The starting design is a nanobody modelled against an SCP domain-containing protein from the hookworm Ancylostoma ceylanicum. Every structure and binding effect described here is a computational prediction, with no experiment behind it.

Target sequence: MCSGQNKDGMTYEMQVTAQDMINYYRRLVGSGWAPDQKDYWPTAEKMNAVVYDCDNIGNATKAIADNCTAQSYTATAGYSLSSYKVTDLTKTPLQVLNEAITKWAEQSMLVDLDREVMFGGNVEAKASDFAKMLNEKATRVGCSVKECKSEKFTVAVCQYDALAFQRCRLLQRSESGSSGILFVFCTTKRLILLCQFSALSKARPLKNGDTVYTTGKPCSGCTAAGKKCDNTLGGGLCIA

Starting nanobody: EVQLVESGGGLVQAGGSLRLSCVASGITLKNHLTAWYRQPPGNERDWVATILWDRTRYADSVKGRFTVSRDNAKNTLYLQMNSLEPEDTATYYCWDMPTQIWGQGTLVTVSS

In silico complex, binder last:
């Protein structure tokens, strides 16, 4: 998953573990099987699978995790961040990563949800790491695990992007003013593809007042997003 | 190698009880959504019960008669089946959601 050696401080097995576990929990929520405090998190109409990113998100995350004396972690601009420290130095980095993702997911049981999932209130206070994992706008995740042996802990850190919608469209002459039409060339050998953002948005972290994911019939929004439904447990995950 | 192996099936009279086991190897079930399904002869595979952490859920046809549980120390999923009816006759499968792997099944036959 890396183009170069040690960019995220993760083995291939750890990268696959992070991607597969996070997508498992996203599917669990999207299909309606993630328990909340009394019942279940609402189903999601277009929960997409995330892809592990070593070279950008993982690399940035390694720089954060490597600071063993940091009192707190500041997310890379535009990313959401979750961290988890263990003091049991007998645990391997893979074990710590597994434990971190599990602990973030177990936050699901700490909130009592209605029919909408909004970041803020109890979700932000008690399930913020799970909400970041479930953000439907996230498309990529990167992690790093650092054994801070002198400081007597191991830390797992993961970050998520939340990129704006991107669509390919040729630049159109005479579009006035307000649309930030960004030509994003989608690869073709013979045709100029029409690549357009309807609006350019910066990637940004999940904030108070944001919808974490759109509730609805599982996978009902996959086709409109140019994806297909994963058929396991009644769907729940839009996949490429 | 990831495997799920069911056992405990057999022939039982209506009203009787059986306990099925599903032993996992190559994975740890502790934090996995796992489930029991059953396939009656000549029919499709039907959902029976699901467990994740301390939360269980059951098909209406088995509520109050069947109990799903997990022993984390033994890495084993159980299905306790009470008050068995002839309609419960099926091959019973365990399933692990994160890996999407099925066991090979164990046959339960409930005679009148």
């Amino acid at each position: 998953m890396c183009s170069g050696q040690n960019k995220d401080g993760m083995t291939y097995e750890m990268q696959v573990t992070a991607q597969d576990m996070i997508n498992y929990y996203r599917r669990l929520v999207g299909s309606g099987w993630a328990p909340d405090q009394k019942d279940y998190w609402p189903t999601a109409e277009k929960m997409n699978a995330v892809v592990y990113d070593c070279d950008n998100i993982g690399n940035a995350t390694k720089a954060i995790a490597d600071n063993c004396t940091a009192q707190s972690y500041t997310a890379t601009a535009g990313y959401s961040l979750s961290s988890y420290k263990v003091t049991d130095l007998t645990k391997t980095p893979l074990q710590v990563l597994n434990e971190a993702i599990t602990k973030w997911a177990e936050q699901s049981m700490l909130v009592d949800l209605d029919r909408e999932v909004m970041f803020g209130g109890n979700v932000e206070a008690k399930a913020s790491d799970f909400a970041k994992m479930l953000n439907e706008k996230a498309t990529r995740v990167g992690c790093s695990v650092k054994e801070c042996k002198s400081e007597k802990f191991t830390v797992a850190v993961c970050q998520y992007d939340a990129l704006a919608f991107q669509r390919c469209r040729l630049l159109q002459r005479s579009e006035s003013g307000s649309s930030g039409i960004l030509f994003v060339f989608c690869t073709t050998k013979r045709l100029i593809l029409l690549c357009q953002f309807s609006a350019l948005s910066k990637a940004r972290p999940l904030k108070n007042g944001d919808t974490v994911y759109t509730t609805g019939k599982p996978c009902s929004g996959c086709t409109a997003a140019g994806k297909k439904c994963d058929n396991t447990l009644g769907g729940g995950l839009c996949i490429a | 190698e990831v495997q799920l192996v069911e056992s405990g099936g057999g022939l039982v009279q209506a009203g009787g009880s059986l306990r099925l086991s599903c032993v996992a190897s190559g994975i740890t079930l502790k934090n996995h959504l796992t489930a029991w399904y059953r396939q009656p002869p000549g029919n499709e595979r039907d959902w029976v019960a699901t467990i994740l952490w301390d939360r269980t859920r059951y098909a209406d046809s088995v509520k109050g008669r069947f109990t799903v549980s997990r022993d984390n120390a033994k890495n084993t999923l159980y299905l306790q089946m009470n008050s068995l009816e002839p309609e419960d006759t099926a091959t019973y499968y365990c399933w692990d959601m994160p890996t999407q792997i099925w066991g090979q099944g164990t046959l339960v036959t409930v005679s009148s």

Residues are numbered sequentially along each chain, without an antibody numbering scheme. The nanobody sits across a helical surface and neighbouring loops. Its CDR1 residue Leu33 makes a backbone hydrogen bond to target Tyr24 and rests against target Leu28 and Trp33. CDR2 covers the target loop from Trp33 to Tyr40, helped by framework Trp47, while the binder's Trp53 reaches target Tyr25, Pro35, Glu106 and Met109. CDR3 lies against target Tyr24, Arg27, Leu28, Thr232 and Leu233. Each mutant is built on, and compared with, the best design so far, called the working design.

The first mutant is Thr56→Ser, at a CDR2 residue that only grazes target Tyr40. In this variant, predicted recognition of the target is intact. Serine grazes Tyr40 too, so the missing methyl group probably does little. With nothing gained, threonine stays.

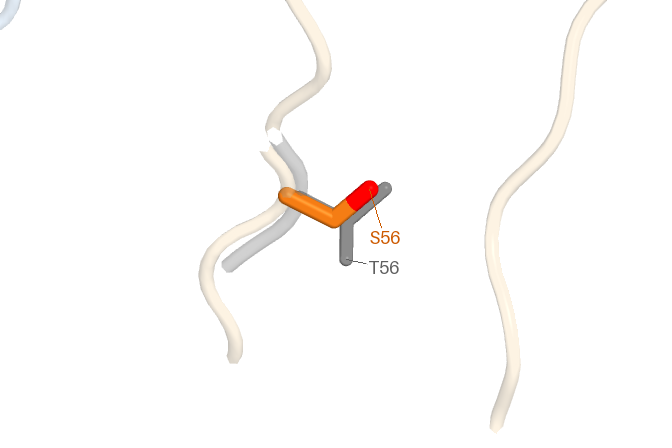
Thr56→Ser, with no target residue near enough to draw; close-ups show the old side chain in gray, the new in orange and target residues in blue. In every panel, a dashed line is a polar contact in that particular model; the text counts only contacts that most of the models share.

Arg57→Leu alters a CDR2 residue lying against target Trp33 and Tyr40. Our model suggests that this greatly hinders recognition, and it finds no reliable binding arrangement. Arginine can lay its long chain and flat, charged tip against aromatic rings, which the shorter, uncharged leucine probably cannot match.

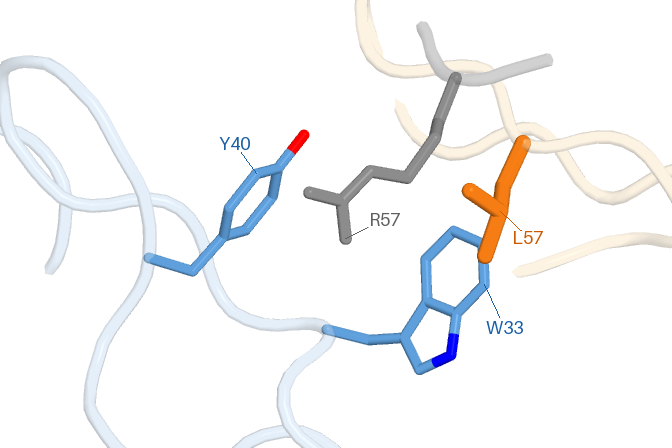
Arg57→Leu beside target Trp33 and Tyr40.

Asp54→Glu + Arg57→Thr replaces the same arginine along with a CDR2 aspartate that brushes target Met109. When it comes to this pair, predicted binding gets much worse. No dependable complex emerges. Losing arginine again is a plausible cause, though the two changes cannot be separated.

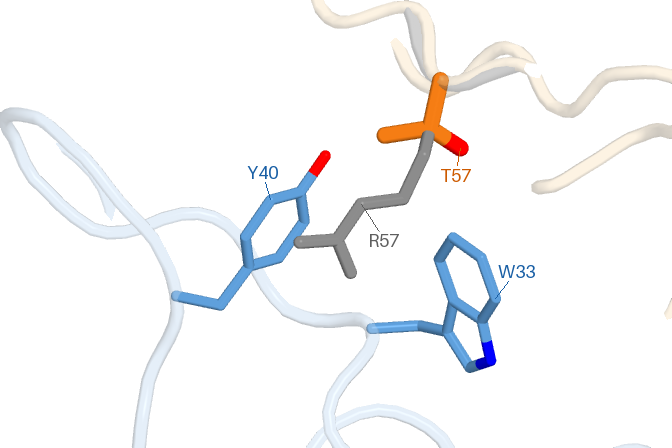
Arg57→Thr with target Trp33 and Tyr40, the mutant overlaid on the earlier pose.

Leu33→Val shortens the CDR1 residue that meets target Tyr24, Leu28 and Trp33. In this variant, computed recognition is far poorer, and the nanobody's placement becomes uncertain. Valine is also hydrophobic, but it branches close to the backbone and may fall short of Leu28 and Trp33.

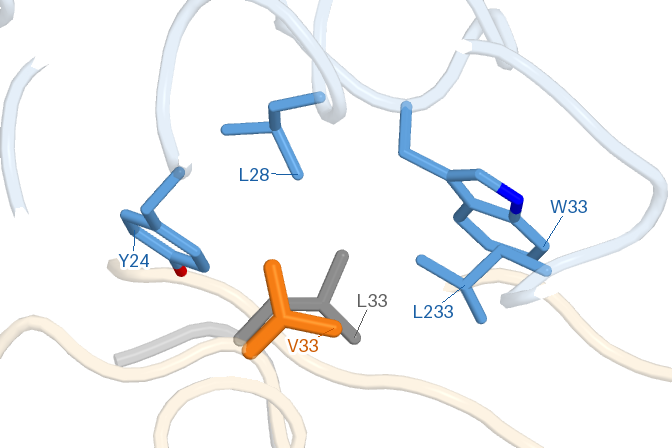
Leu33→Val among target Tyr24, Leu28, Trp33 and Leu233.

Leu52→Tyr puts a ring where CDR2 presses on target Leu28 and Pro35. Our model suggests that it strongly hinders recognition. Tyrosine keeps both partners and adds target Trp33, and binder Leu33 picks up target Leu233. However, binder Trp47 loses target Trp33 and binder Arg57 loses target Tyr40, so the ring may be wedging its neighbours away.

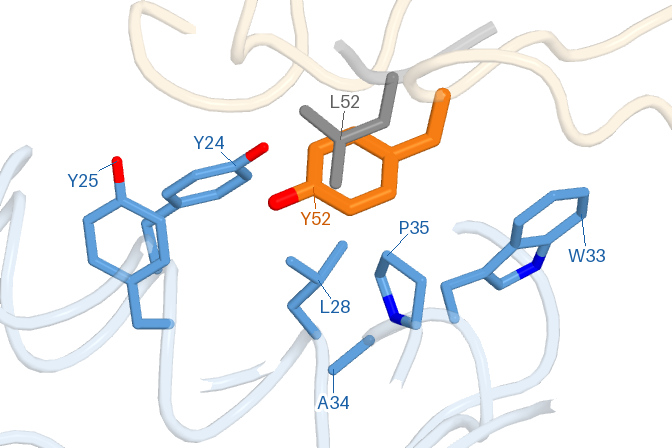
Leu52→Tyr near target Tyr24, Leu28, Trp33 and Pro35.

Gln100→Asn trims one methylene from a CDR3 residue touching target Thr232. Here, predicted binding to the target gets better. Asparagine touches both Thr232 and Leu233, suggesting that the shorter amide nestles more easily against this loop. The mutant becomes the working design.

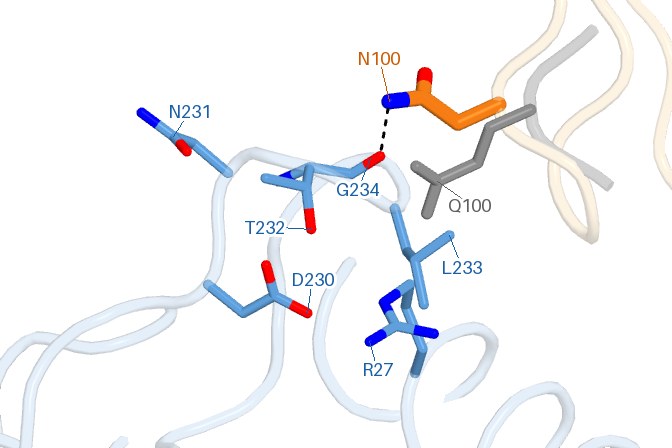
Gln100→Asn with target Arg27 and the loop containing Thr232 and Leu233.

Met97→Ile changes the CDR3 residue lying across target Tyr24, Arg27 and Leu28. In the isoleucine variant, predicted recognition is much poorer, with no trustworthy pose. Methionine's long, flexible chain may follow this helix in a way that a shorter, branched one cannot.

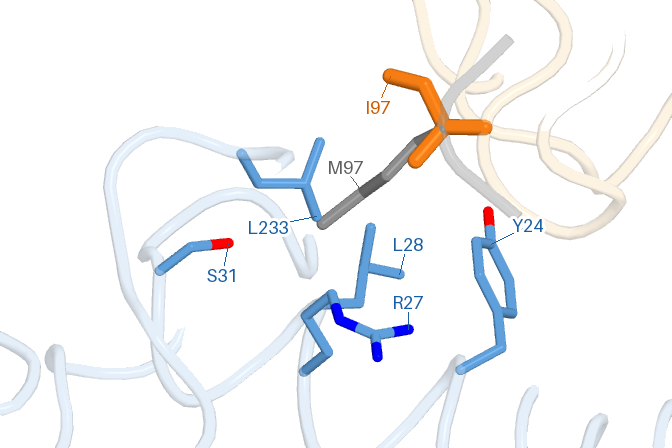
Met97→Ile near target Tyr24, Arg27, Leu28 and Leu233.

Leu52→Pro returns to the contact with target Leu28 and Pro35. Our model suggests that proline severely hinders recognition, and it cannot place the nanobody with confidence. Proline has less reach and constrains the backbone, so it could both leave a gap and distort CDR2.

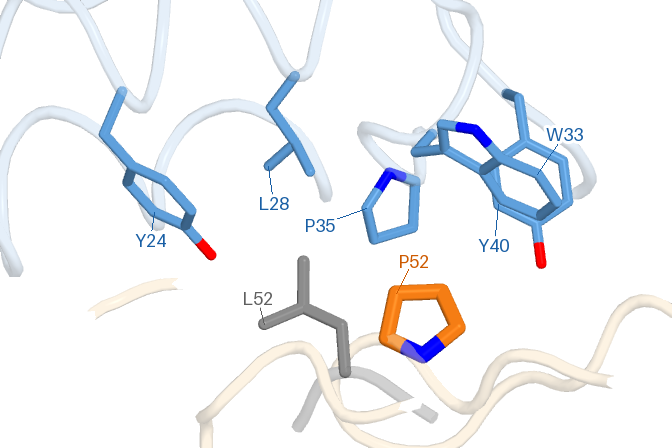
Leu52→Pro near target Leu28, Trp33, Pro35 and Tyr40.

Thr56→Trp enlarges the residue that skims target Tyr40. With this change, predicted binding gets worse. Tryptophan still hardly meets Tyr40, although binder Arg57 gains a hydrogen bond to the backbone of target Gly32. These contacts do not explain the decline.

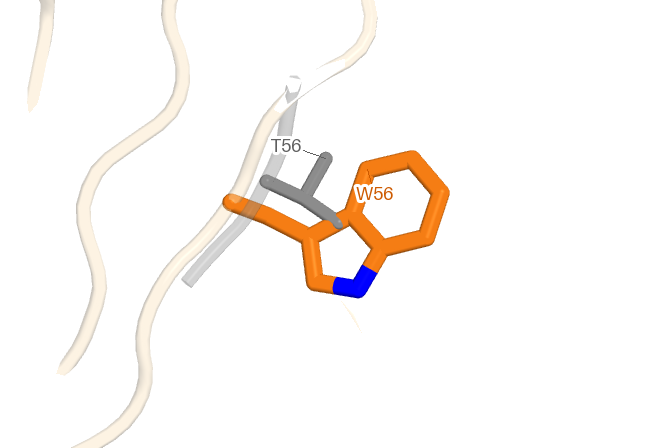
Thr56→Trp, with no target residue close enough to be shown.

Arg55→Gly removes a CDR2 side chain that leans on target Pro35 and Tyr40 and hydrogen-bonds to the backbone of target Asp36 and Asp39. In this variant, modelled recognition is far poorer, and no convincing complex forms. Arginine can donate hydrogen bonds to several backbone carbonyls at once, so its removal probably releases the loop.

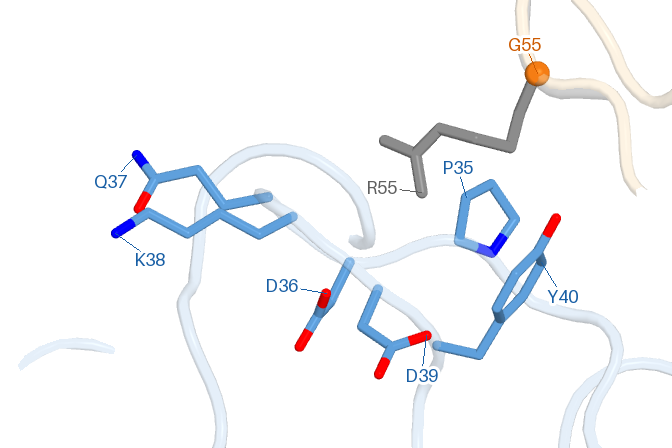
Arg55→Gly along target Pro35 to Tyr40, the mutant overlaid on the earlier pose.

Met97→Glu + Pro98→Asp places two acids in CDR3, where methionine contacts target Tyr24, Arg27 and Leu28 and proline contacts Tyr24. Our model suggests that the pair greatly hinders recognition, leaving the pose unresolved. Burying charges against a largely hydrophobic patch is probably costly even with Arg27 nearby, though neither change can be blamed individually.

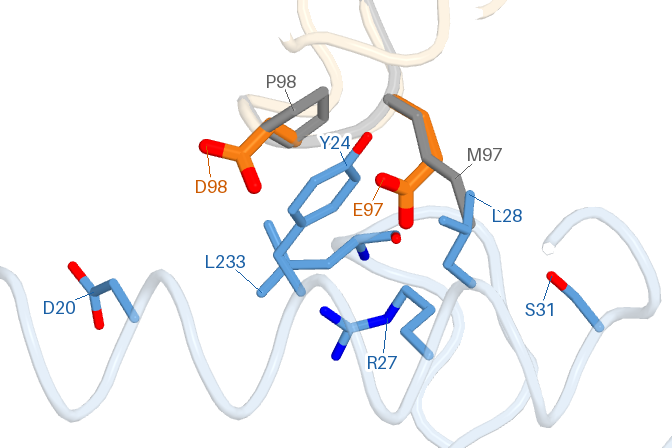
Met97→Glu + Pro98→Asp near target Asp20, Tyr24, Arg27 and Leu28, the mutant overlaid on the earlier pose.

Leu52→Met offers an unbranched chain at the contact with target Leu28 and Pro35. When it comes to methionine, predicted binding gets better. It keeps the same partners, while binder Arg55 now also lies against target Lys38 and Asp39. A flexible chain may fill this space while letting CDR2 settle against the loop. Met52 joins Asn100 in the working design.

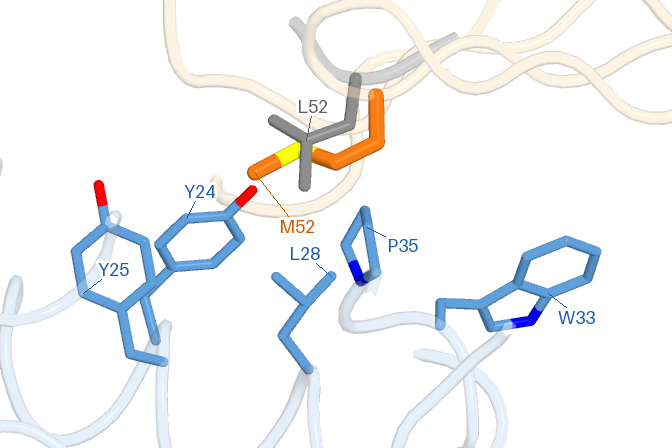
Leu52→Met near target Tyr24, Leu28, Trp33 and Pro35.

Leu33→Met + Arg55→Ile alters both the CDR1 contact with target Tyr24, Leu28 and Trp33 and the arginine hydrogen-bonded to the backbone of target Asp36, Gln37 and Asp39. In this variant, predicted recognition is much poorer, without a credible pose. Isoleucine's side chain cannot make those bonds, which may be explanation enough, but the effect of Met33 alone is unknown.

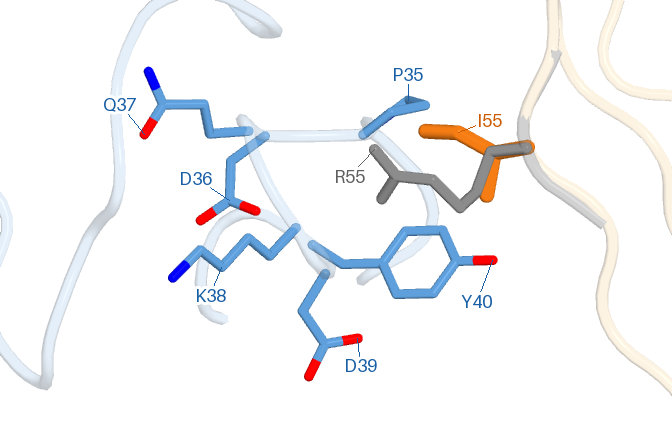
Arg55→Ile along target Pro35 to Tyr40, the mutant overlaid on the earlier pose.

Thr50→Ile + Pro98→Tyr changes a CDR2 residue resting on target Trp33 and the CDR3 residue touching target Tyr24. Our model suggests that the pair enhances recognition. Ile50 gives Trp33 a more hydrophobic partner, Tyr98 spreads across target Asp20, Met21 and Tyr24, and binder Met97 firms up its contact with Tyr24. Either change could be responsible, and both enter the working design.

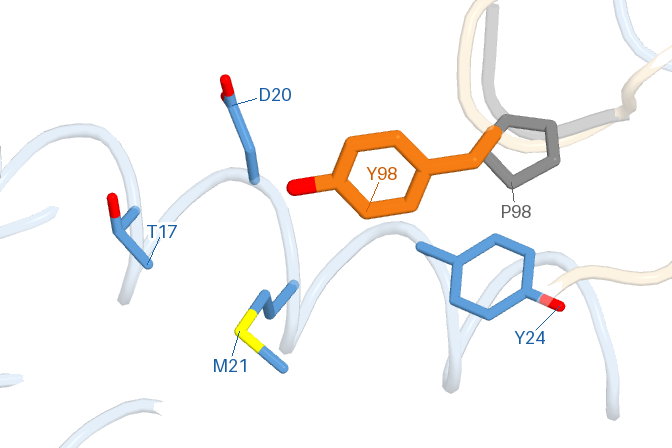
Pro98→Tyr beside target Thr17, Asp20, Met21 and Tyr24.

Arg55→Trp + Thr56→Ile replaces the arginine bonded to the backbone of target Asp36 through Asp39 and the threonine grazing target Tyr40. For this pair, predicted binding gets much worse. The nanobody adopts a different pose, with Trp55 against target Met21, Tyr24, Tyr25 and Asn98, and Ile56 making no lasting contact. This is consistent with Arg55 anchoring the original pose, though the changes are not tested apart.

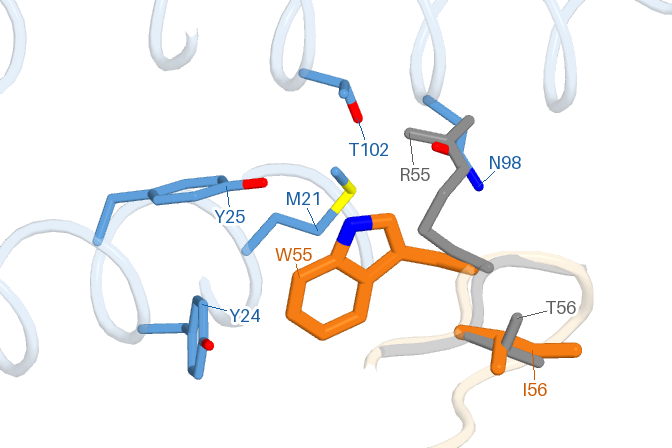
Arg55→Trp + Thr56→Ile near target Met21, Tyr24, Tyr25 and Asn98, the earlier binder overlaid on the new pose.

Met52→Leu restores the original residue against target Leu28 and Pro35. In this variant, computed recognition is poorer. Leucine keeps both partners, but binder Asn31 trades its backbone hydrogen bond to target Tyr24 for a contact with target Thr102. Binder Arg55 stops packing against target Asp39, and binder Arg57 loses the salt bridge it has in the working design with that same aspartate. Position 52 again seems to act through how it seats its neighbours, and methionine stays.

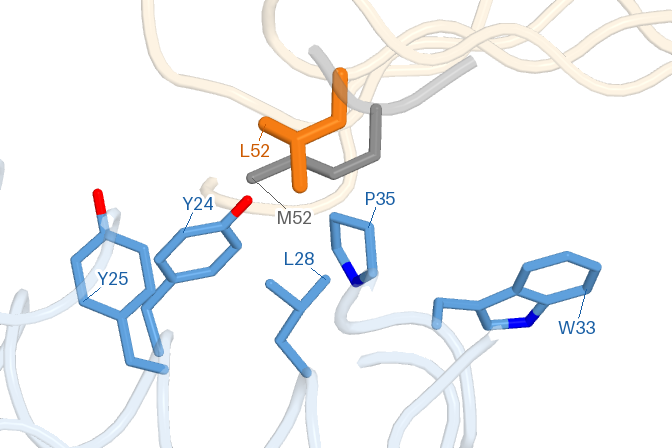
Met52→Leu near target Tyr24, Leu28, Trp33 and Pro35.

Tyr98→Trp enlarges the CDR3 ring covering target Asp20, Met21 and Tyr24. Our model suggests that this strongly hinders recognition. Tryptophan touches the same residues, but binder Trp47 loses target Trp33, and the Arg55 packing and Arg57 salt bridge with target Asp39 disappear. The larger ring may tilt the nanobody and loosen the far side of the interface.

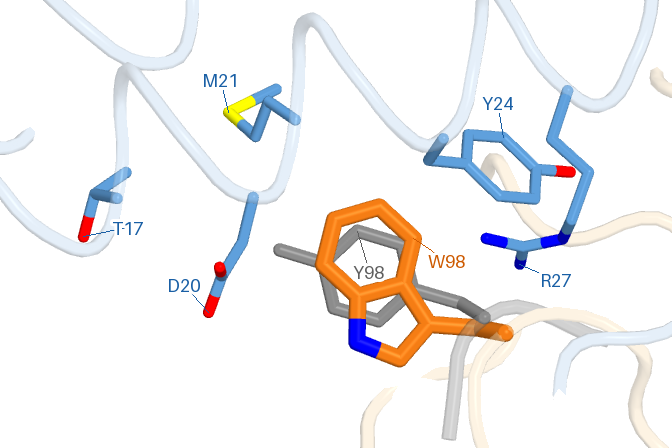
Tyr98→Trp beside target Asp20, Met21, Tyr24 and Arg27.

The best design overall carries Thr50→Ile + Leu52→Met + Pro98→Tyr + Gln100→Asn. It is predicted to bind far better than the starting design, with a confidently modelled interface.

Final nanobody: EVQLVESGGGLVQAGGSLRLSCVASGITLKNHLTAWYRQPPGNERDWVAIIMWDRTRYADSVKGRFTVSRDNAKNTLYLQMNSLEPEDTATYYCWDMYTNIWGQGTLVTVSS

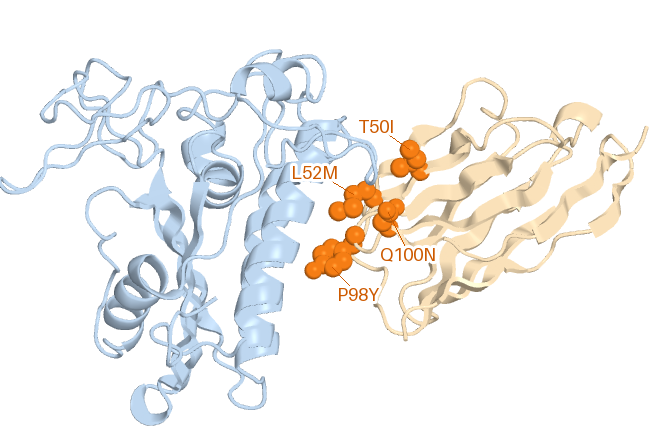
The final complex, with the target in pale blue, the binder in pale orange and side chains that differ from the start as orange spheres.

Against this target, the predictions favor close-fitting hydrophobic side chains over its Tyr24, Leu28, Trp33 and Pro35. On the binder, that means leucine at 33 and flexible methionines at 52 and 97, with isoleucine at 50 and tyrosine at 98 supported as a pair. The binder's Trp47, Trp53 and Trp95 contact target Trp33, the Tyr25 and Met109 region, and Leu233 respectively, but are never varied. Asparagine is preferred to glutamine at 100, although it is not among the final model's main contacts.

The predictions also favor two binder arginines along the target's Trp33 to Tyr40 loop: Arg55 to hydrogen-bond with its backbone, and Arg57 to lie against its aromatic rings and pair with Asp39. They argue against replacing either arginine, placing shorter branched residues at binder positions 33 or 97, putting proline or tyrosine at 52, or adding acids at 97 and 98 together. Position 56 tolerates serine, but tryptophan is disfavored there and at 98. Extra bulk appears useful only when the rest of the interface can stay seated.